# Editing a minibinder against a legume Bet v I family protein

A helix-borne tyrosine marks this site on the target, a Bet v I/Major latex protein domain-containing protein from Fabaceae. Binding was never measured here: all structures and outcomes are computed predictions.

Target sequence: MEEESKSKWEGKAMVEVVGTGAEVAWAVLEDFCNIHKWISLDTCYQVDGILGQPGLIRYCASTVEEGVGAEKTTTIKWAKEKILAIDPVQRCLTYEVVENNMGFKSYVATLKVLPIEGDGCKIEWGFVSDPVEGWSCQGLKSYVESTLQSMAKKIEFAYSTH

Starting minibinder, 89 residues: SVSDADLTPAQVYEKLEDFVEKALFQGALPKPLPNQVEAYIRLFPDNPEILEVLYDKLEENEEKVANFEDEEAMERVEELKEEIRRKLQ

This is the structural model for those sequences.
């Protein structure tokens, strides 16, 4: 297994969204500061920039409560994410993680919505990242895959036309 | 709290599903998941429906935990599955 000396982490995941055209899935991703409606995040809101333009920054946070009753402990992790490029014609969005408390040093994601023949579309999520302390590349890929699957299910539920 | 003790099997299922996704965002699934399952085992030691939910959630997420390459966490997942199995006998 390759290690730290020369590797950035790279991964790509793809999911099919059934019964929903590419324009609908793109509207979900393009509404950058409302992504928490479509993935399991507690909080997402705009912190800087102009909606729909490069330089827009969103704050995203996840809260994990461990334990039950009076023994609960809470861990909050967050990231600010900045749009680097957005192309509504190609339905492609690139963002980077900037401030965060998760150890990310360099992380760039590219999201694309692709048409397919027949009913539906595909969402593709690729990333390039420096290694992140406490993670593994396979772990980061697992997060991206799981999040895409959950997002696709939520979109299908909200926009089922059949 | 009293509200945790009133959870139904379906509510435990939904809370753990949400918990897994949020822990994955934090890059932290290997330790929080077995910790949370253990807490539910202690809260519901004699509830077979909830114990089955807990076992299923450990099984569903074993591969995700293994992807973090944390052998201690995997051993703990296995230990919890065996504990649940014994309680269901």
């Amino acid at each position: 297994m390759e290690e730290e000396s020369k590797s950035k982490w790279e991964g790509k995941a793809m999911v099919e969204v059934v019964g929903t055209g590419a324009e609908v899935a793109w509207a979900v991703l393009e509404d950058f500061c409302n992504i928490h409606k479509w993935i399991s995040l507690d909080t997402c809101y705009q912190v800087d920039g102009i909606l729909g333009q490069p330089g827009l920054i969103r704050y995203c946070a996840s809260t994990v409560e461990e334990g039950v009753g009076a023994e609960k402990t809470t861990t909050i992790k967050w990231a600010k994410e900045k749009i680097l490029a957005i192309d509504p014609v190609q339905r492609c969005l690139t963002y980077e993680v900037v401030e965060n408390n998760m150890g990310f040093k360099s992380y760039v994601a590219t999201l694309k919505v692709l048409p397919i023949e027949g009913d539906g579309c595909k969402i593709e999520w690729g990333f390039v990242s420096d290694p992140v302390e406490g993670w593994s590349c396979q772990g980061l890929k697992s997060y991206v895959e799981s999040t895409l699957q959950s997002m696709a299910k939520k979109i299908e539920f909200a926009y089922s036309t059949h | 709290s009293v509200s945790d003790a009133d959870l139904t099997p379906a509510q435990v299922y939904e809370k753990l599903e949400d918990f897994v996704e949020k822990a994955l965002f934090q890059g932290a699934l290997p330790k929080p998941l077995p910790n949370q399952v253990e807490a539910y085992i202690r809260l519901f030691p004699d509830n077979p429906e909830i114990l089955e939910v807990l076992y299923d959630k450990l099984e569903e997420n074993e591969e995700k935990v293994a992807n973090f390459e944390d052998e201690e966490a995997m051993e703990r997942v296995e230990e919890l599955k065996e504990e649940i199995r014994r309680k269901l006998q």

The binder's first helix lies between that tyrosine, target Tyr143, and the strand carrying target Ser62. Its second helix follows the target loop around Val68, and its third meets the target helix near Ser142. Each variant is made from, and compared with, the best design so far, called the incumbent. All edits are to the binder.

1. What does Ala39Tyr + Asn67Ser do? It is expected to reduce affinity sharply. Binder Ala39 rests against target Gly67 and Val68, while binder Asn67 hydrogen-bonds to target Ser136 and Ser142. Tyrosine may crowd the loop and serine may fall short, but no reliable bound structure emerges to check either idea.

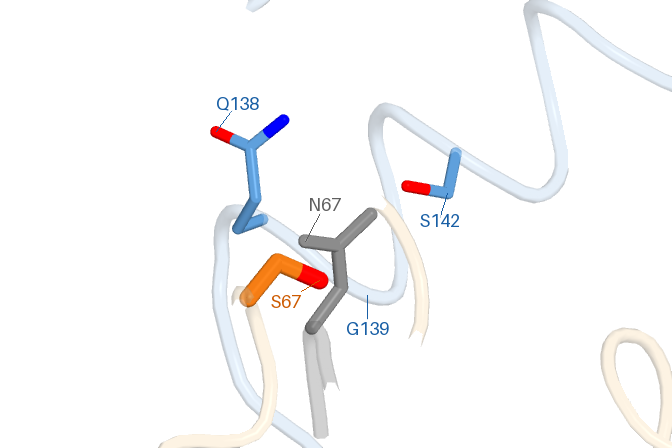
Asn67Ser, with the old side chain gray, the new one orange, and target Gln138, Gly139 and Ser142 blue. Dashes in these pictures mark polar contacts in a single prediction; the text follows the consensus of the predictions, so the two can differ.

2. How does Lys22Tyr + Gln26Ser fare? A much weaker binder is expected. The edits remove Lys22's salt bridge to target Asp42 and the Gln26 amide that reaches the backbone of target Ser62 and Thr75. Either loss could matter, though the variant's placement is uncertain.

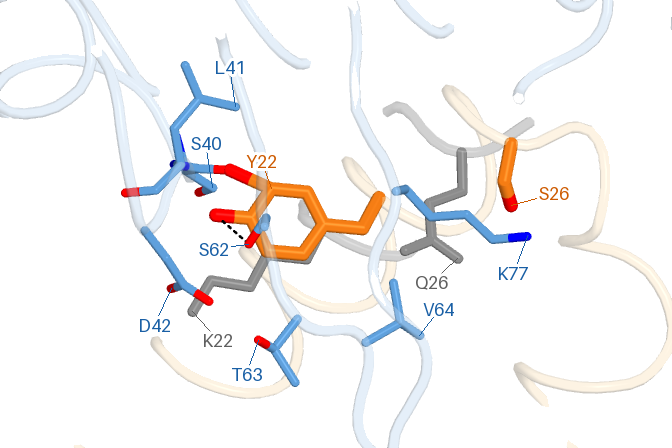
Lys22Tyr + Gln26Ser beside target Asp42, Ser62 and Lys77.

3. What about Gln26Phe + Gly27Phe? The pair is expected to reduce affinity. Binder Phe27 settles against target Phe104 and Trp135, where glycine made little contact, and binder Phe26 reaches target Met102. Glutamine's hydrogen bonds disappear, however, and the added packing may not repay them.

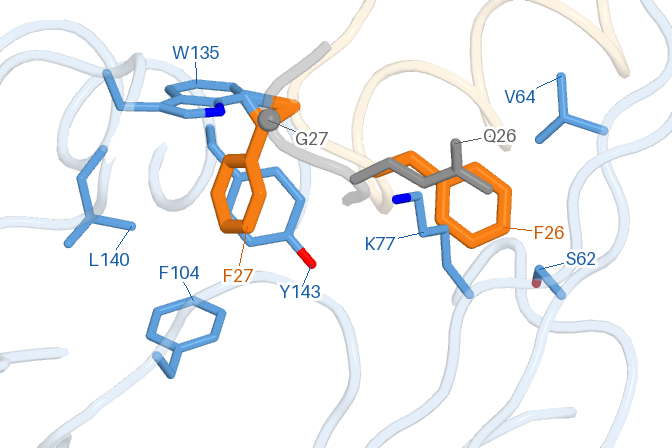
Gln26Phe + Gly27Phe with target Ser62, Val64, Phe104 and Trp135.

4. Where does Leu43Phe + Phe68Lys lead? The variant is expected to be a far weaker binder and cannot be placed reliably. In the incumbent, binder Leu43 touches target Val68, and binder Phe68 covers target Gly139. Extra bulk or a new charge could disturb these nonpolar contacts.

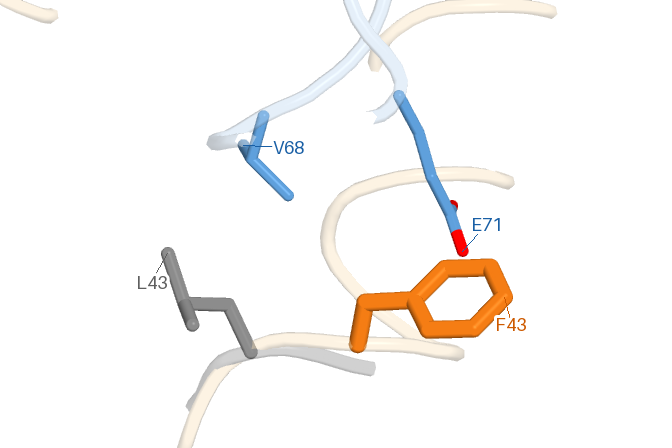
Leu43Phe, laid onto the earlier design's pose, near target Val68 and Glu71.

5. What follows from Asp4Trp + Gln26Glu + Phe68Asn? Affinity is expected to be greatly reduced, with no dependable bound structure. Tryptophan cannot keep Asp4's salt bridge to target Lys72, glutamate lacks glutamine's hydrogen-bond donor, and asparagine offers target Gly139 no ring. Any of these could contribute.

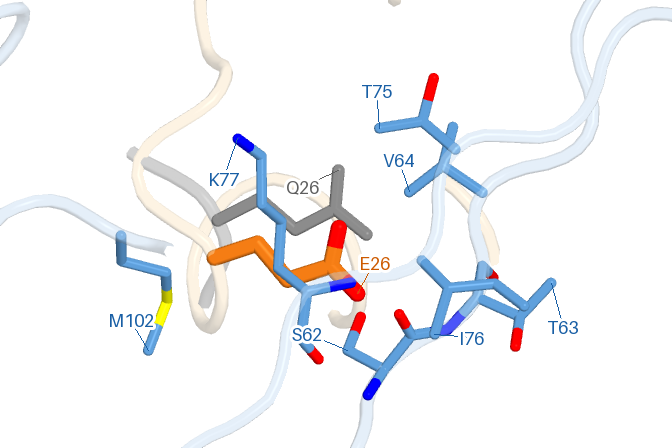
Gln26Glu, overlaid on the earlier pose, with target Ser62, Thr75 and Lys77.

6. How does Val12Leu + Phe25Trp compare? It is expected to enhance affinity and becomes the incumbent. Binder Phe25 sat among target Leu41, Ser62, Met102 and Tyr143. Tryptophan keeps those neighbours and extends to target Cys60, Ala61, Lys77 and Trp78, while binder Gln26 gains a hydrogen bond to target Ser62. The larger ring probably fills the pocket better, although position 12, with no lasting target contact, could help indirectly.

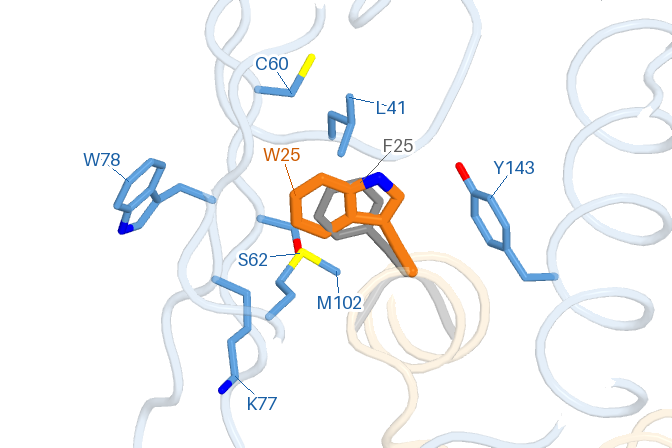
Phe25Trp among target Leu41, Cys60, Trp78, Met102 and Tyr143.

7. What happens with Trp25Phe + Lys64Leu? This is expected to be a weaker binder. Phenylalanine gives up tryptophan's extra reach, and binder Gln26 loses its added hydrogen bond. Binder position 64 also shifts from target Ser146 to Ser142, so the smaller ring cannot take all the blame.

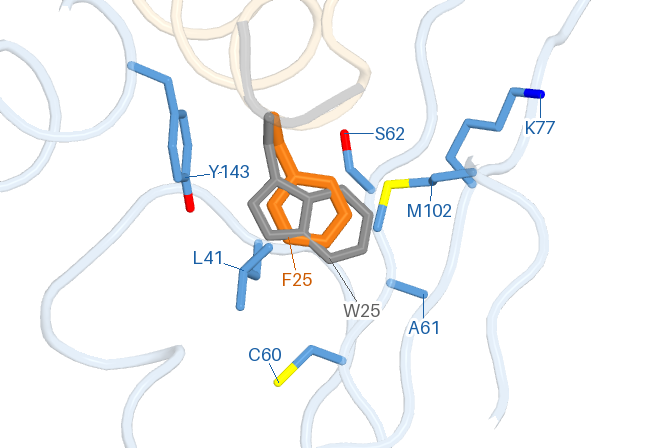
Trp25Phe with target Leu41, Cys60, Ala61 and Tyr143.

8. And Lys22His + Gln26Pro + Asn67Ser? These edits are expected to reduce affinity greatly. Binder His22 only grazes target Asp42, losing the salt bridge. Binder Pro26 makes none of glutamine's hydrogen bonds and may strain its helix, while binder Ser67 lets go of target Ser136 and Gln138.

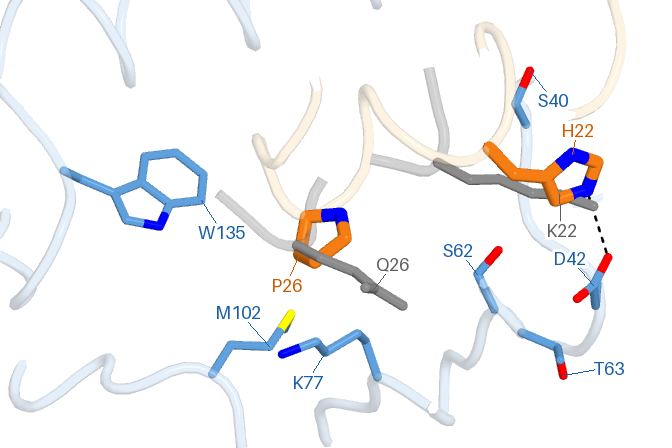
Gln26Pro + Lys22His near target Asp42, Ser62, Lys77 and Met102.

9. What comes of Lys22Tyr + Trp25Leu + Lys64Phe? A far weaker binder is expected, with no trustworthy placement. Tyrosine removes the charge facing target Asp42, leucine probably underfills the pocket, and phenylalanine brings a nonpolar ring to the position beside target Ser146.

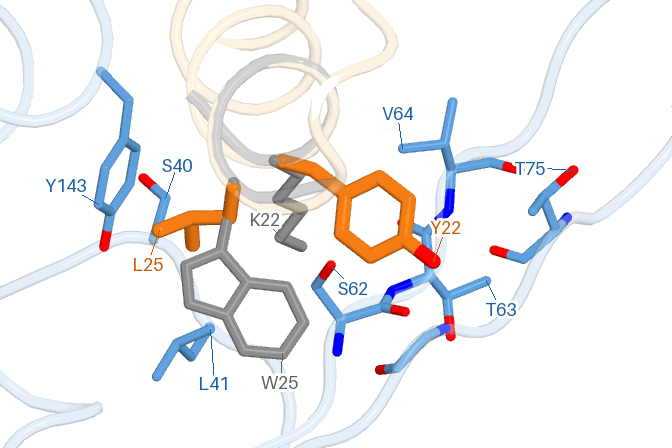
Trp25Leu + Lys22Tyr, superimposed on the earlier pose, with target Ser40, Leu41, Ser62 and Tyr143.

10. What is the effect of Lys31Gln + Lys64Leu? It is expected to reduce affinity. Binder position 31 has no persistent target contact before or after, and position 64 trades target Ser146 for Ser142. That small shift does not readily explain the result.

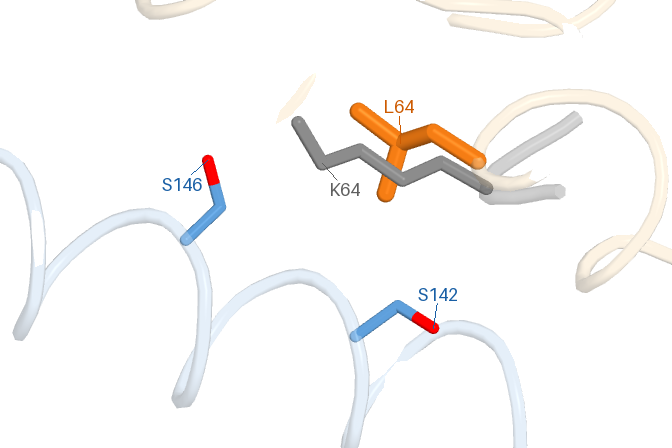
Lys64Leu beside target Ser142 and Ser146.

11. How about Trp25Leu + Gln36Tyr + Phe68Tyr? The variant is expected to be a much weaker binder, and its bound arrangement is unresolved. The pocket residue shrinks again, Gln36's hydrogen bond to the backbone of target Gly67 is put at risk, and the ring facing target Trp135 and Gly139 acquires a hydroxyl. Their effects cannot be separated.

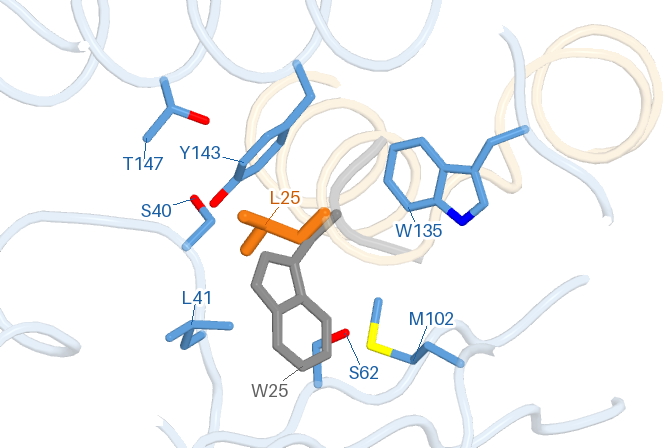
Trp25Leu, laid onto the earlier pose, among target Leu41, Met102 and Tyr143.

12. What does Glu21Gln + Lys22His + Trp25Phe bring? A large reduction in affinity is expected. Binder Gln21 keeps the hydrogen bond to target Ser146, but His22 forms no salt bridge with target Asp42, and Phe25 misses target Cys60, Ala61 and Trp78. Losing charge pairing and pocket contact together is a plausible cause.

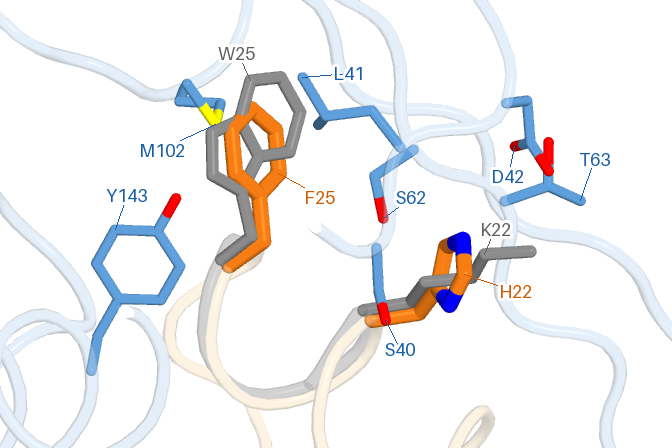
Trp25Phe + Lys22His with target Leu41, Asp42, Ser62 and Tyr143.

13. How does Asp4Val + Gln26His turn out? It is expected to reduce affinity steeply. Binder Val4 disengages from target Val68, Gly69 and Lys72, giving up a hydrogen bond and a salt bridge. Binder His26 still hydrogen-bonds to target Ser62 but no longer to Thr75, so it may hold the neighbouring strands less well.

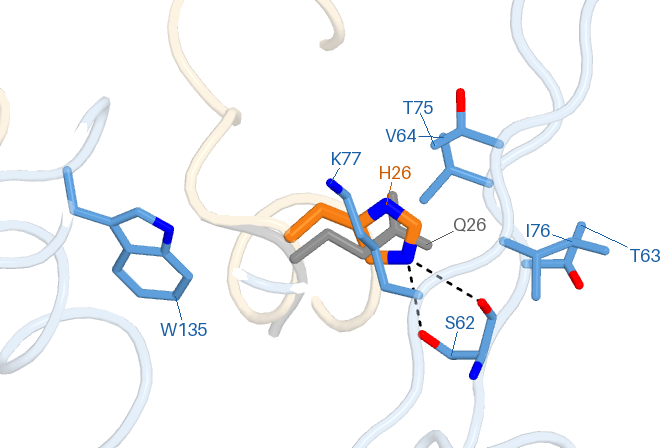
Gln26His beside target Ser62, Val64, Thr75 and Lys77.

14. What happens with Pro32Phe + Arg42Glu + Glu52Gln? This is expected to be a stronger binder and takes over as the incumbent. Binder Pro32 touched only target Glu66, whereas phenylalanine also covers target Val64 and Thr75. Broader packing across the strands is a likely reason, though the charge edits, which make no sustained target contact, may contribute.

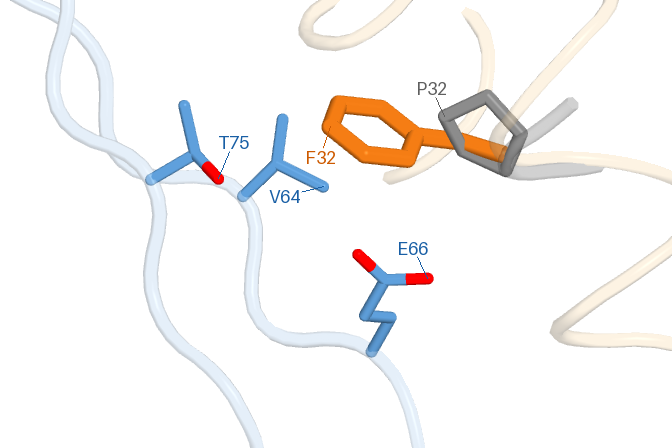
Pro32Phe with target Val64, Glu66 and Thr75.

15. What about Leu24Ala + Gly27Ser + Lys64Leu? A much weaker binder is expected. Binder Ser27 gains a hydrogen bond to the backbone of target Gly134, and Leu64 keeps lysine's neighbours, but Ala24 merely brushes target Tyr143. Losing leucine's nonpolar cover of that ring may outweigh the gains, which include a salt bridge from binder Glu21 to target Lys154.

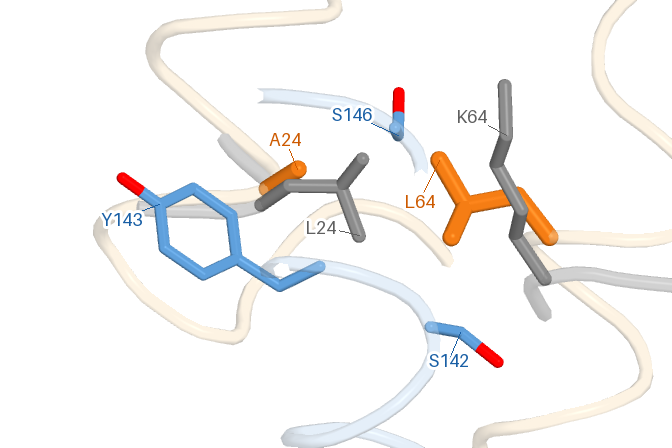
Lys64Leu + Leu24Ala near target Ser142, Tyr143 and Ser146.

16. How does Trp25Phe + Lys64Leu fare on this incumbent? Affinity is expected to be about unchanged, and the incumbent stays. Binder Phe25 loses target Cys60, Ala61 and Trp78, and Leu64 loses target Ser146. Unlike in variant 7, the ring keeps target Lys77, but the contacts do not clearly explain the milder outcome. The cost of these edits seems to depend on the surrounding design.

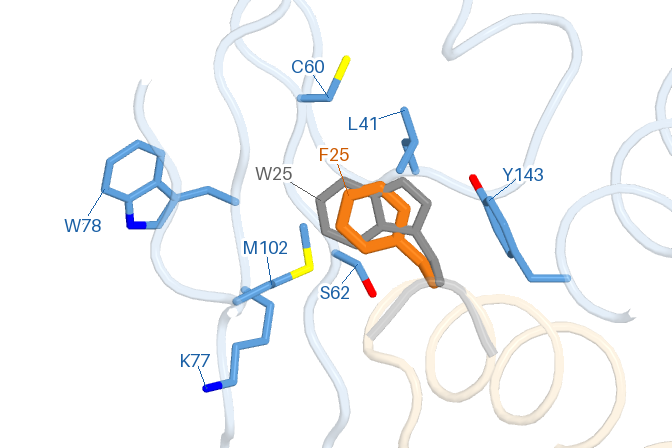
Trp25Phe among target Leu41, Cys60, Lys77, Trp78 and Tyr143.

The best design is variant 14, which carries Val12Leu + Phe25Trp + Pro32Phe + Arg42Glu + Glu52Gln and is expected to be a far stronger binder than the start.

Final sequence: SVSDADLTPAQLYEKLEDFVEKALWQGALPKFLPNQVEAYIELFPDNPEILQVLYDKLEENEEKVANFEDEEAMERVEELKEEIRRKLQ

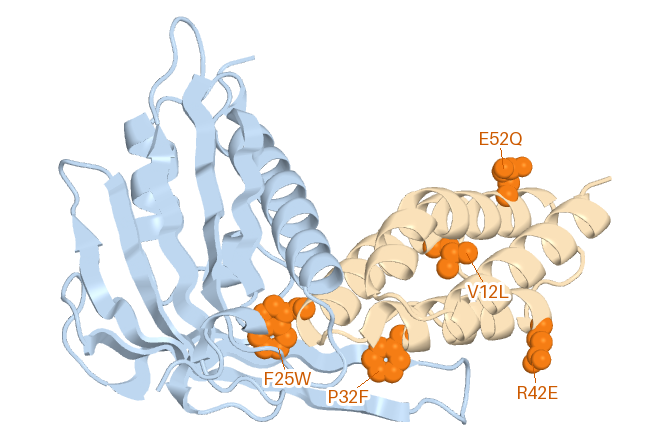
The final complex, with the target pale blue, the binder pale orange and side chains that differ from the start as orange spheres.

The predictions favor a first helix that combines packing with well-placed polar groups. That means a large aromatic at binder position 25, preferably tryptophan, for the pocket lined by target Leu41, Met102 and Tyr143. Around it they favor leucine at 24 against the tyrosine, lysine at 22 for target Asp42, and glutamine at 26 to hydrogen-bond with the strand backbones.

Further out, they favor an aromatic at binder position 32 over target Val64 and Thr75, an acid at 4 for target Lys72, and binder Gln36, Ala39 and Leu43 along the target loop. Binder Lys64, Asn67 and Phe68 meet the target helix. They argue against shrinking the nonpolar side chains at 24 and 25, removing the salt bridges, or trading Gln26's hydrogen bonds for bulk. Because every variant combines edits, each single-position preference remains an inference.